Scientist: The starting design is a nanobody against the large ribosomal subunit protein uL29 from Candidatus Doudnabacteria. How does it sit?

Target: MATEFYQSVELRTKTPEQLQRILSERQEKYRHLRFKVSSREVKNHRELRYMRREIARIQTTLNQKRAGAQPAADATK

Starting design: QVQLVESGGGLVQVGGSLRLSCVVSGSTSSINTRGWYRQAPGKRREMVADIDSKGYADYAGSVKGRFTISRDNAKKTSYLQMNNVKPEDTGVYYCRLTDFLIYWGQGTQVTVSS

A model of the two together, with the target as the first chain:
């Protein structure tokens, strides 16, 4: 049974190292799909949009973990 | 249509070994990640292990050193070798495929008895 792309709830359970590896794999898969769509091998334009959103979600989660793991000296906690 | 079928679950004694298999049917791309998750009664489904298409494996801390994930791309199969099992390993084990979408199997019960 197919499910959705990576969602924030799962991504938040991952370490920054795991998130970086996931990000790299999804970016590589995105590049391959984009090439196939532009060469007209497939017509997966909606899927490209969804994957772009997934990649952004992964990057946002990674940035949030790095910000939380590195408390800023000027942060008003 | 992509389908995942787990096998190899069952009863195993504490300290014993069990090997789970997950076969994928249907079309998949060459860039994908195979994984195993588990869920004990009353708990969230948690990651156990995954292995990407380049062979890089990640493990939950609770199973590292005891469980090994592997994959056979020609057979479209992933494996979870469970060694030195503990009672806390009891649960339903689900295989997972991350291709373009995320796909799940139906689950196979693993019960560790003393």
């Amino acid at each position: 049974m197919a499910t959705e792309f990576y969602q924030s709830v799962e991504l938040r359970t991952k370490t920054p190292e795991q998130l970086q590896r996931i990000l790299s794999e999804r970016q590589e898969k995105y590049r391959h799909l984009r090439f196939k769509v532009s060469s007209r091998e497939v017509k997966n334009h909606r899927e490209l949009r969804y994957m772009r959103r997934e990649i952004a979600r992964i990057q946002t989660t990674l940035n949030q973990k790095r910000a939380g793991a590195q408390p800023a000296a000027d942060a008003t906690k | 249509q992509v389908q995942l079928v787990e096998s190899g679950g069952g009863l195993v004694q504490v300290g014993g070994s069990l090997r789970l298999s997950c076969v994928v049917s249907g079309s998949t791309s060459s860039i994908n990640t195979r994984g195993w998750y588990r869920q004990a009664p009353g708990k969230r489904r948690e990651m156990v292990a995954d292995i990407d298409s380049k062979g890089y494996a990640d493990y939950a801390g609770s199973v590292k050193g005891r469980f090994t994930i592997s994959r056979d791309n020609a057979k479209k199969t992933s494996y979870l070798q469970m060694n030195n099992v503990k009672p806390e390993d009891t649960g339903v084990y689900y295989c997972r495929l991350t291709d373009f979408l995320i796909y799940w199997g139906q689950g196979t019960q693993v019960t560790v008895s003393s």

Colleague: Every structure and outcome here is computed; no binder has been made or measured. Numbering runs sequentially along each chain, without an antibody scheme. The binder's CDR3 lies against the target's Phe5 and Tyr6, in a loop near the N-terminus, and reaches helical residues including Leu33 and Met51. CDR1 meets the helix carrying target Glu25, Glu28 and Lys29, while CDR2 meets target Arg21.

Scientist: Take this design as the incumbent, the best so far. Does I31R with I102Q bind better or worse?

Colleague: Much worse, by prediction. Binder Ile31 packs against target Glu28, Lys29 and His32, and binder Ile102 against target Phe5 and Tyr6. Both nonpolar side chains turn polar, and the variant finds no reliable placement. Either swap could be responsible.

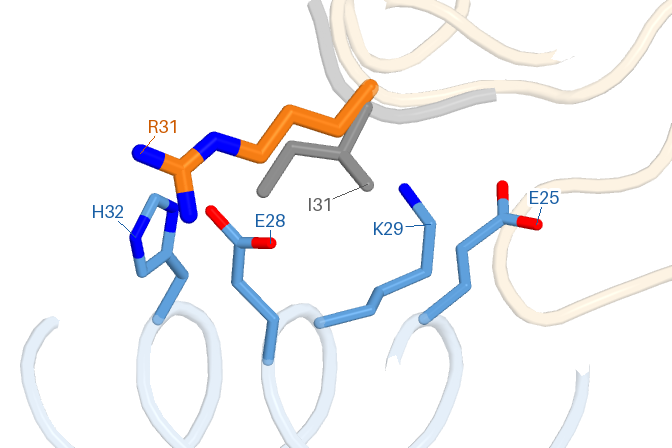
I31R overlaid on the incumbent's pose near target Glu28, Lys29 and His32, with the old side chain gray, the new one orange and target residues blue. The close-ups each come from a single predicted structure, whose polar contacts are dashed; a bond that most other predictions lack is treated as absent in the text.

Scientist: Does T98R impair binding?

Colleague: Yes, predicted binding drops. Binder Thr98 rests against target Tyr6. A long, charged arginine may fit poorly where a compact residue sits, though the variant's pose is too uncertain to tell.

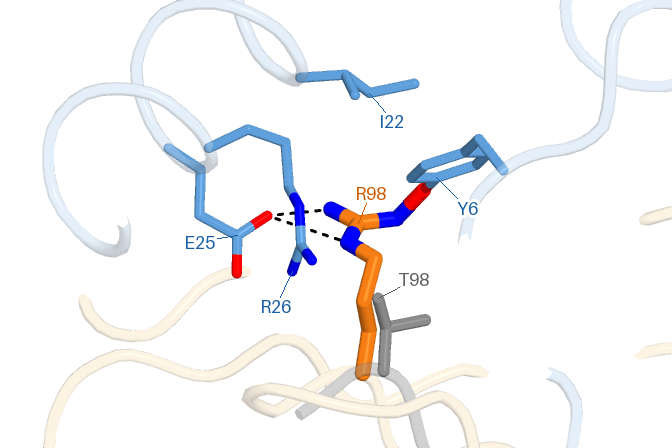
T98R with target Tyr6, Ile22, Glu25 and Arg26.

Scientist: Would N32R with F100E beat the incumbent?

Colleague: Probably not; it is expected to fall far short. Binder Asn32 only grazes target Glu25, but Phe100 packs against target Phe5, Leu33, Glu47 and Met51. Burying a carboxylate in that largely greasy patch is plausibly costly, although this step doesn't separate the swaps.

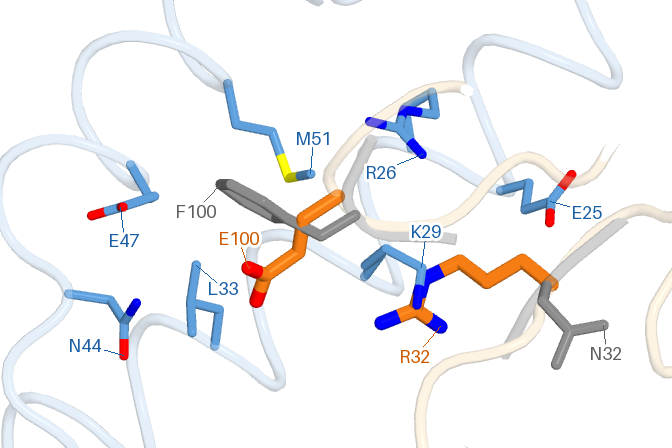
F100E and N32R overlaid on the incumbent's pose near target Glu25, Leu33, Glu47 and Met51.

Scientist: I need something at least as good as the incumbent. Does I31H clear that bar?

Colleague: No, the prediction puts it well below, with no dependable pose. Perhaps a rigid, polar ring cannot settle against target Glu28, Lys29 and His32 while preserving the hydrogen bond from the binder's backbone to Lys29.

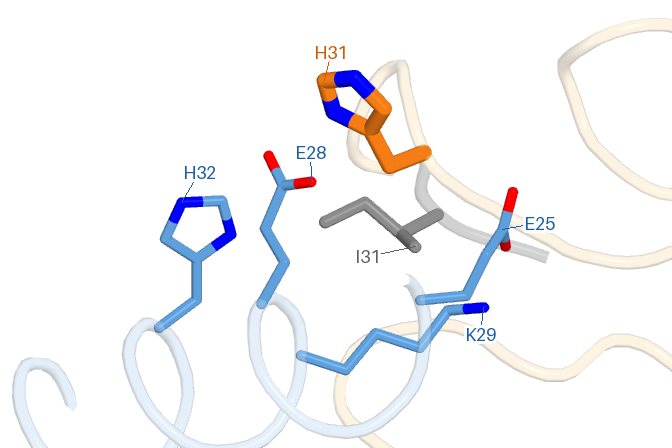
I31H with target Glu28, Lys29 and His32.

Scientist: Does I31P with I102V change the binder's hold?

Colleague: Yes, it loses much of its modelled hold. Proline constrains the CDR1 backbone, and valine removes a carbon from the side chain touching target Phe5 and Tyr6. With two swaps and an unsettled pose, neither can be singled out.

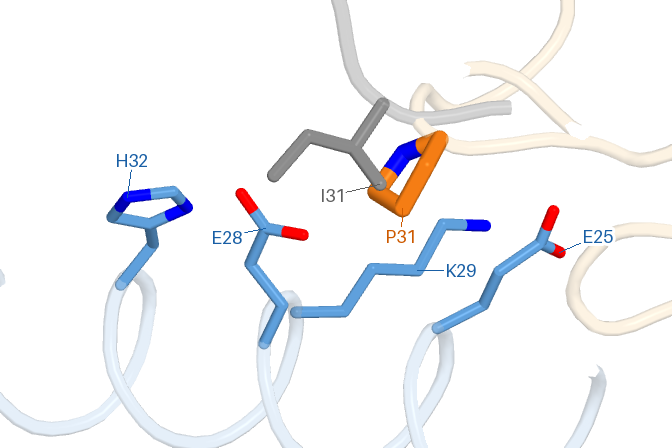
I31P with target Glu25, Glu28, Lys29 and His32.

Scientist: Is L101D worth ordering?

Colleague: No, its predicted binding is far worse. Binder Leu101 lies against target Phe5. Aspartate is shorter and charged, so it presumably gives up that nonpolar contact and pays for shedding water beside the ring.

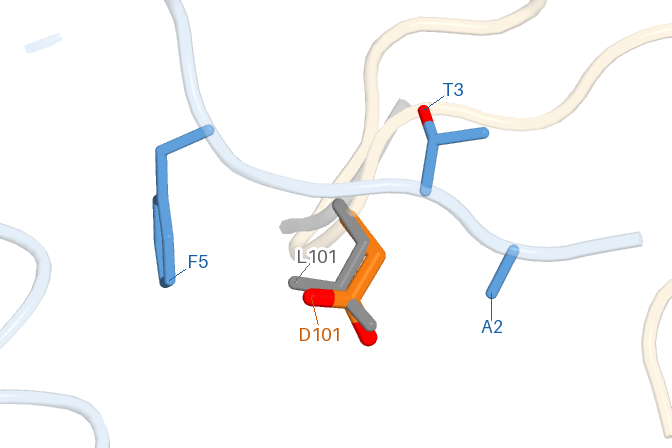
L101D overlaid on the incumbent's pose near target Ala2, Thr3 and Phe5.

Scientist: Does F100P with L101Q hurt?

Colleague: Yes, computed binding is weaker. Both original side chains touch target Phe5, and the backbone of Phe100 hydrogen-bonds to target Arg26. Proline could bend the loop and glutamine adds polarity, but no clear pose shows which matters.

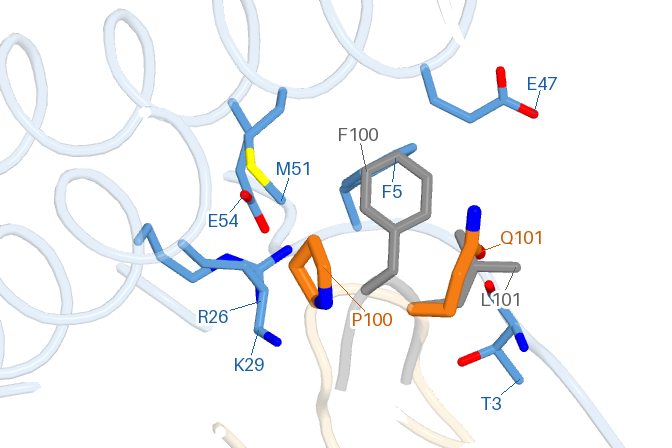
F100P and L101Q overlaid on the incumbent's pose near target Phe5, Arg26 and Met51.

Scientist: If I102T were built, would it come out ahead?

Colleague: Probably not; it is predicted to fall short. Threonine branches like isoleucine but is smaller and carries a hydroxyl. That suggests target Phe5 and Tyr6 prefer a full hydrocarbon partner, though the new contacts are uncertain.

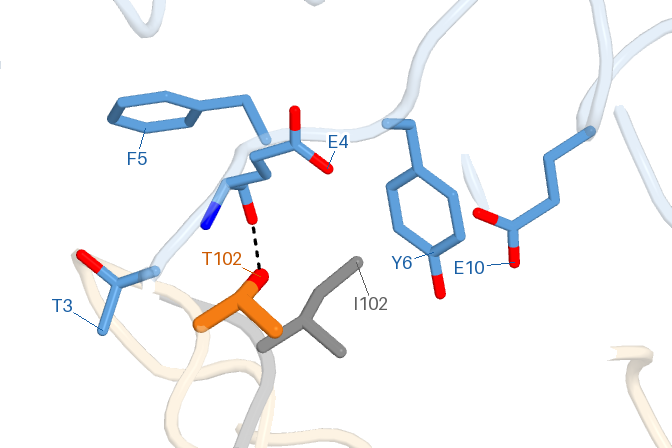
I102T with target Glu4, Phe5 and Tyr6.

Scientist: Is I31S at least as good?

Colleague: Yes, it roughly matches the incumbent in prediction. Serine loses the packing against target Glu28, Lys29 and His32 but keeps the backbone hydrogen bond to Lys29. Binder Phe100 also trades contact with target Glu47 for Lys29. The backbone bond may matter more than isoleucine's bulk. A tie leaves the incumbent in place.

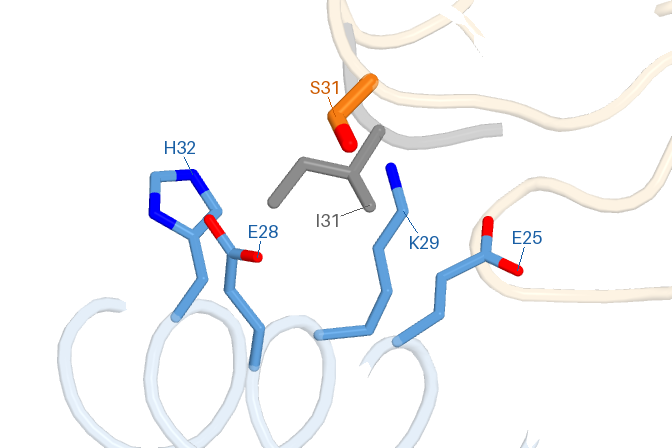
I31S with target Glu28, Lys29 and His32.

Scientist: Does R96Y hold on any differently?

Colleague: Yes, its predicted hold is far weaker. Binder Arg96 forms a salt bridge with target Glu10. Neutral tyrosine cannot supply that charge pairing, a likely reason the variant has no convincing pose.

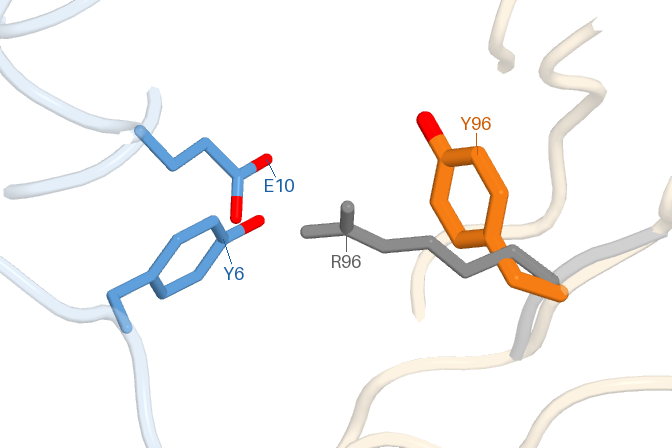
R96Y overlaid on the incumbent's pose near target Tyr6 and Glu10.

Scientist: Better or worse with R34M and T98P?

Colleague: Binding is expected to drop sharply. Binder Arg34 has no consistent target contact, so any effect there may be indirect. Proline replaces the threonine against target Tyr6 and could distort CDR3. The contacts don't settle the cause.

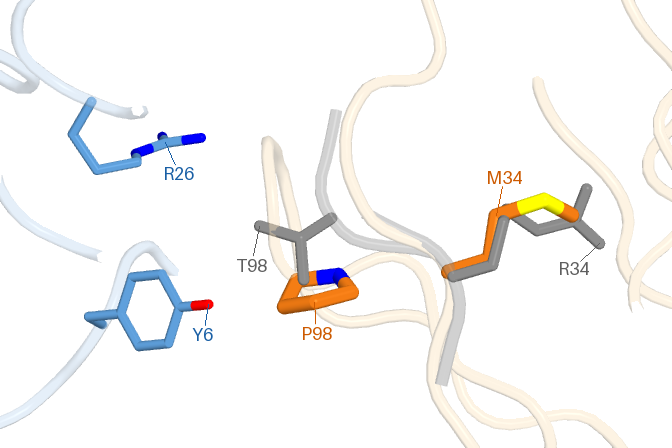
T98P and R34M overlaid on the incumbent's pose near target Tyr6 and Arg26.

Scientist: Does the Y56S swap impair binding?

Colleague: No, modelled binding stays about the same. Binder Tyr56 both packs against target Arg21 and hydrogen-bonds to it. Serine keeps a hydrogen bond, and binder Asp58 gains one to target Gln18. The ring appears dispensable, but without a gain the swap isn't kept.

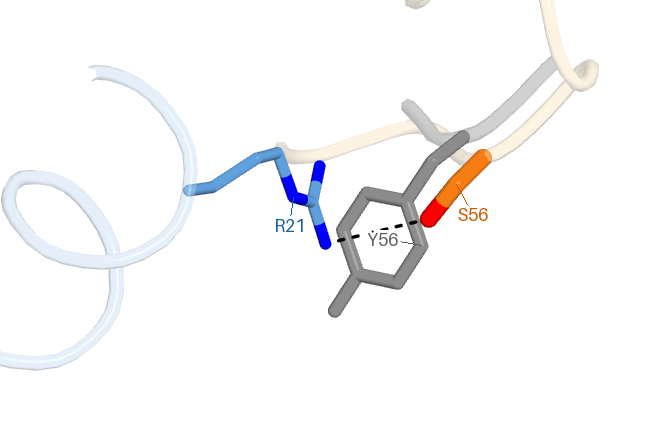
Y56S with target Arg21.

Scientist: Would R96W with Y103S outdo the incumbent?

Colleague: Unlikely; the prediction leaves it far behind. Binder Tyr103 only brushes the target's first three residues, whereas tryptophan removes the charge facing target Glu10. The result with R96Y makes that the stronger suspect.

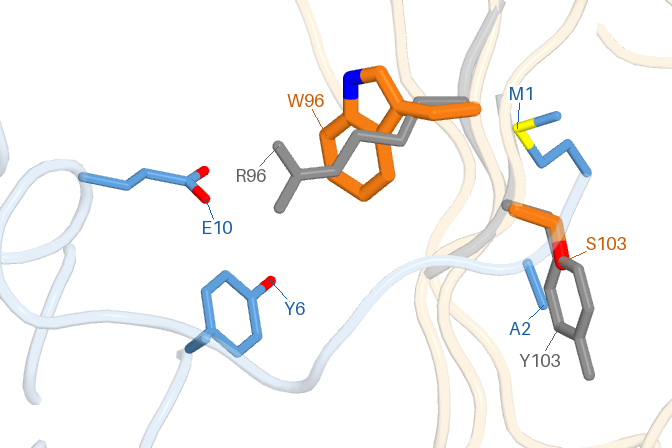
R96W and Y103S overlaid on the incumbent's pose near target Met1, Ala2, Tyr6 and Glu10.

Scientist: Does K54E with R96H meet the bar?

Colleague: No, it is computed to miss by a wide margin. Histidine is short and mostly neutral, a poor stand-in for arginine opposite target Glu10. Binder Lys54 hardly reaches target Glu28, but reversing its charge could add repulsion.

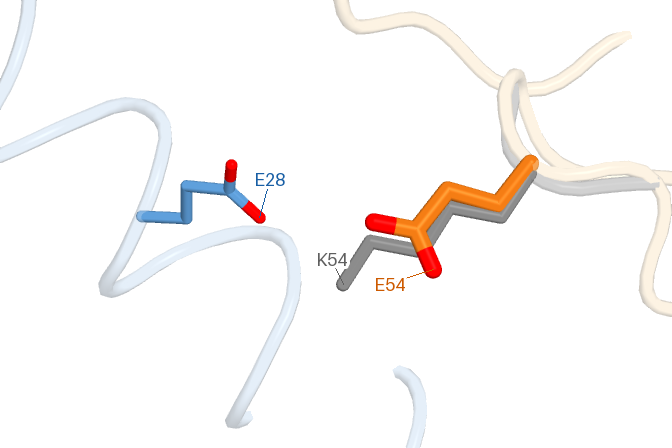
K54E overlaid on the incumbent's pose near target Glu28.

Scientist: Does N32K with D99E alter the grip?

Colleague: Yes, the predicted grip weakens greatly. Binder Asp99 forms a salt bridge with target Lys29 and a backbone hydrogen bond to Arg26. Glutamate keeps the charge but reaches farther, perhaps spoiling that geometry. The new lysine near target Glu25 could also contribute.

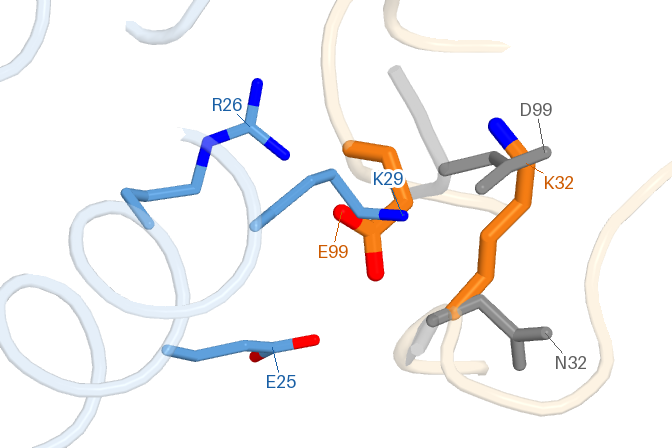
D99E and N32K overlaid on the incumbent's pose near target Glu25, Arg26 and Lys29.

Scientist: Should I order T33A with L101F?

Colleague: Predicted binding improves, so it becomes the incumbent. Where leucine touches only target Phe5, binder Phe101 also reaches Thr3 and Glu47. Ala33 gives up threonine's hydrogen bond to target Glu25, but binder Ser53 now bonds to that glutamate through both backbone and side chain. Binder Asp52 also comes close to Glu25, an unfavorable meeting of like charges. The broader ring and the new bonds may outweigh that, though neither swap can take sole credit.

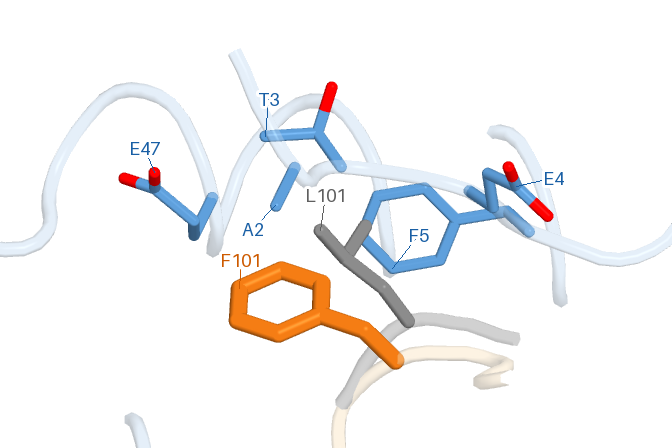
L101F with target Thr3, Phe5 and Glu47.

Scientist: On that incumbent, does I31M with F100L impair binding?

Colleague: No, it greatly improves predicted binding, and both swaps carry forward. Binder Met31 keeps the packing on target Glu28 and Lys29 and the backbone bond to Lys29, but loses the contact Ile31 has with Glu25 in this background. Leu100 keeps target Met51 and the backbone bond to Arg26, exchanging Leu33 for Glu47. More flexible nonpolar side chains may seat better, but these modest shifts don't explain so large a gain.

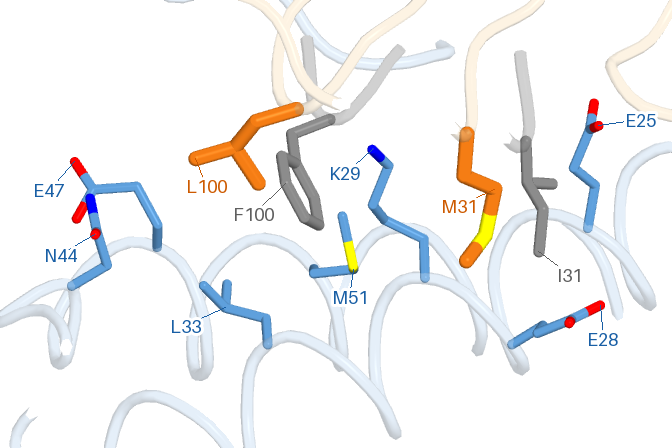
F100L and I31M with target Glu28, Lys29, Leu33, Glu47 and Met51.

Scientist: Would M31P beat that design?

Colleague: Most likely, yes; predicted binding improves, and it takes over as incumbent. Binder Pro31 packs against target Glu25 as well as Glu28 and Lys29. It retains the backbone bond to Lys29, and binder Ser29 adds another. Proline may hold CDR1 in a suitable shape. Its earlier poor showing could therefore reflect the accompanying I102V or the different background.

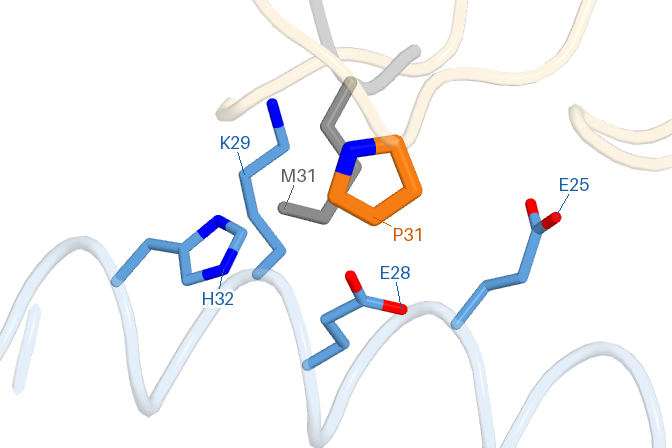
M31P with target Glu25, Glu28 and Lys29.

Scientist: Does R96K with F101Q at least match the incumbent?

Colleague: No, it is predicted to fall far short, with no trustworthy pose. Lysine keeps the positive charge but lacks arginine's reach and forked hydrogen bonding toward target Glu10. Glutamine removes the ring against target Thr3, Phe5 and Glu47. Either loss could account for it.

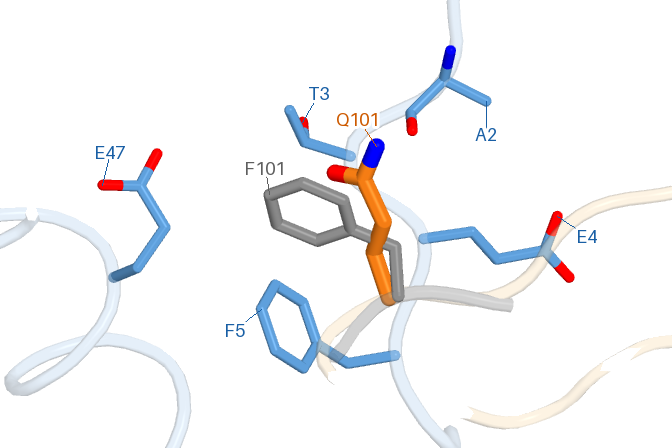
F101Q overlaid on the incumbent's pose near target Thr3, Phe5 and Glu47.

Scientist: Which design is best overall?

Colleague: The one carrying I31P, T33A, F100L and L101F. It is predicted to bind far better than the starting design, and its interface is modelled with confidence.

Final design: QVQLVESGGGLVQVGGSLRLSCVVSGSTSSPNARGWYRQAPGKRREMVADIDSKGYADYAGSVKGRFTISRDNAKKTSYLQMNNVKPEDTGVYYCRLTDLFIYWGQGTQVTVSS

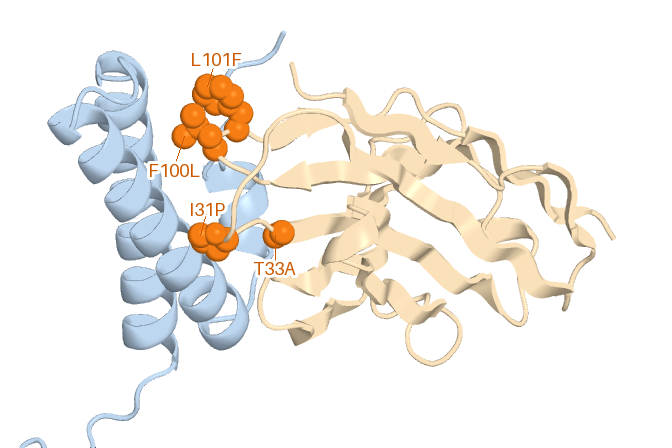
The whole final complex, with the target pale blue, the binder pale orange and side chains that differ from the start as orange spheres.

Scientist: So what does this target want from a binder?

Colleague: The predictions favor a nonpolar stretch of CDR3: Leu100 against target Met51, Phe101 across Thr3, Phe5 and Glu47, and Ile102 against Glu4, Phe5 and Tyr6. Compact Thr98 also rests on target Tyr6. Around that patch they favor matched charges, with binder Arg96 facing target Glu10 and binder Asp99 facing Lys29. The final model also pairs binder Asp50 with target Lys14 and Asp58 with Arg21, though no step probes those positions.

Along the target helix, they favor Pro31 and Ser29 bonding to Lys29 through their backbones, and Ala33 with Ser53 taking over the bond to Glu25. Position 56 tolerates serine in the starting background.

The predictions argue against histidine at 31, arginine at 98, replacing Arg96, and charged or polar side chains at 100 to 102. That last pattern is clearest for L101D and I102T, the swaps there that stand alone.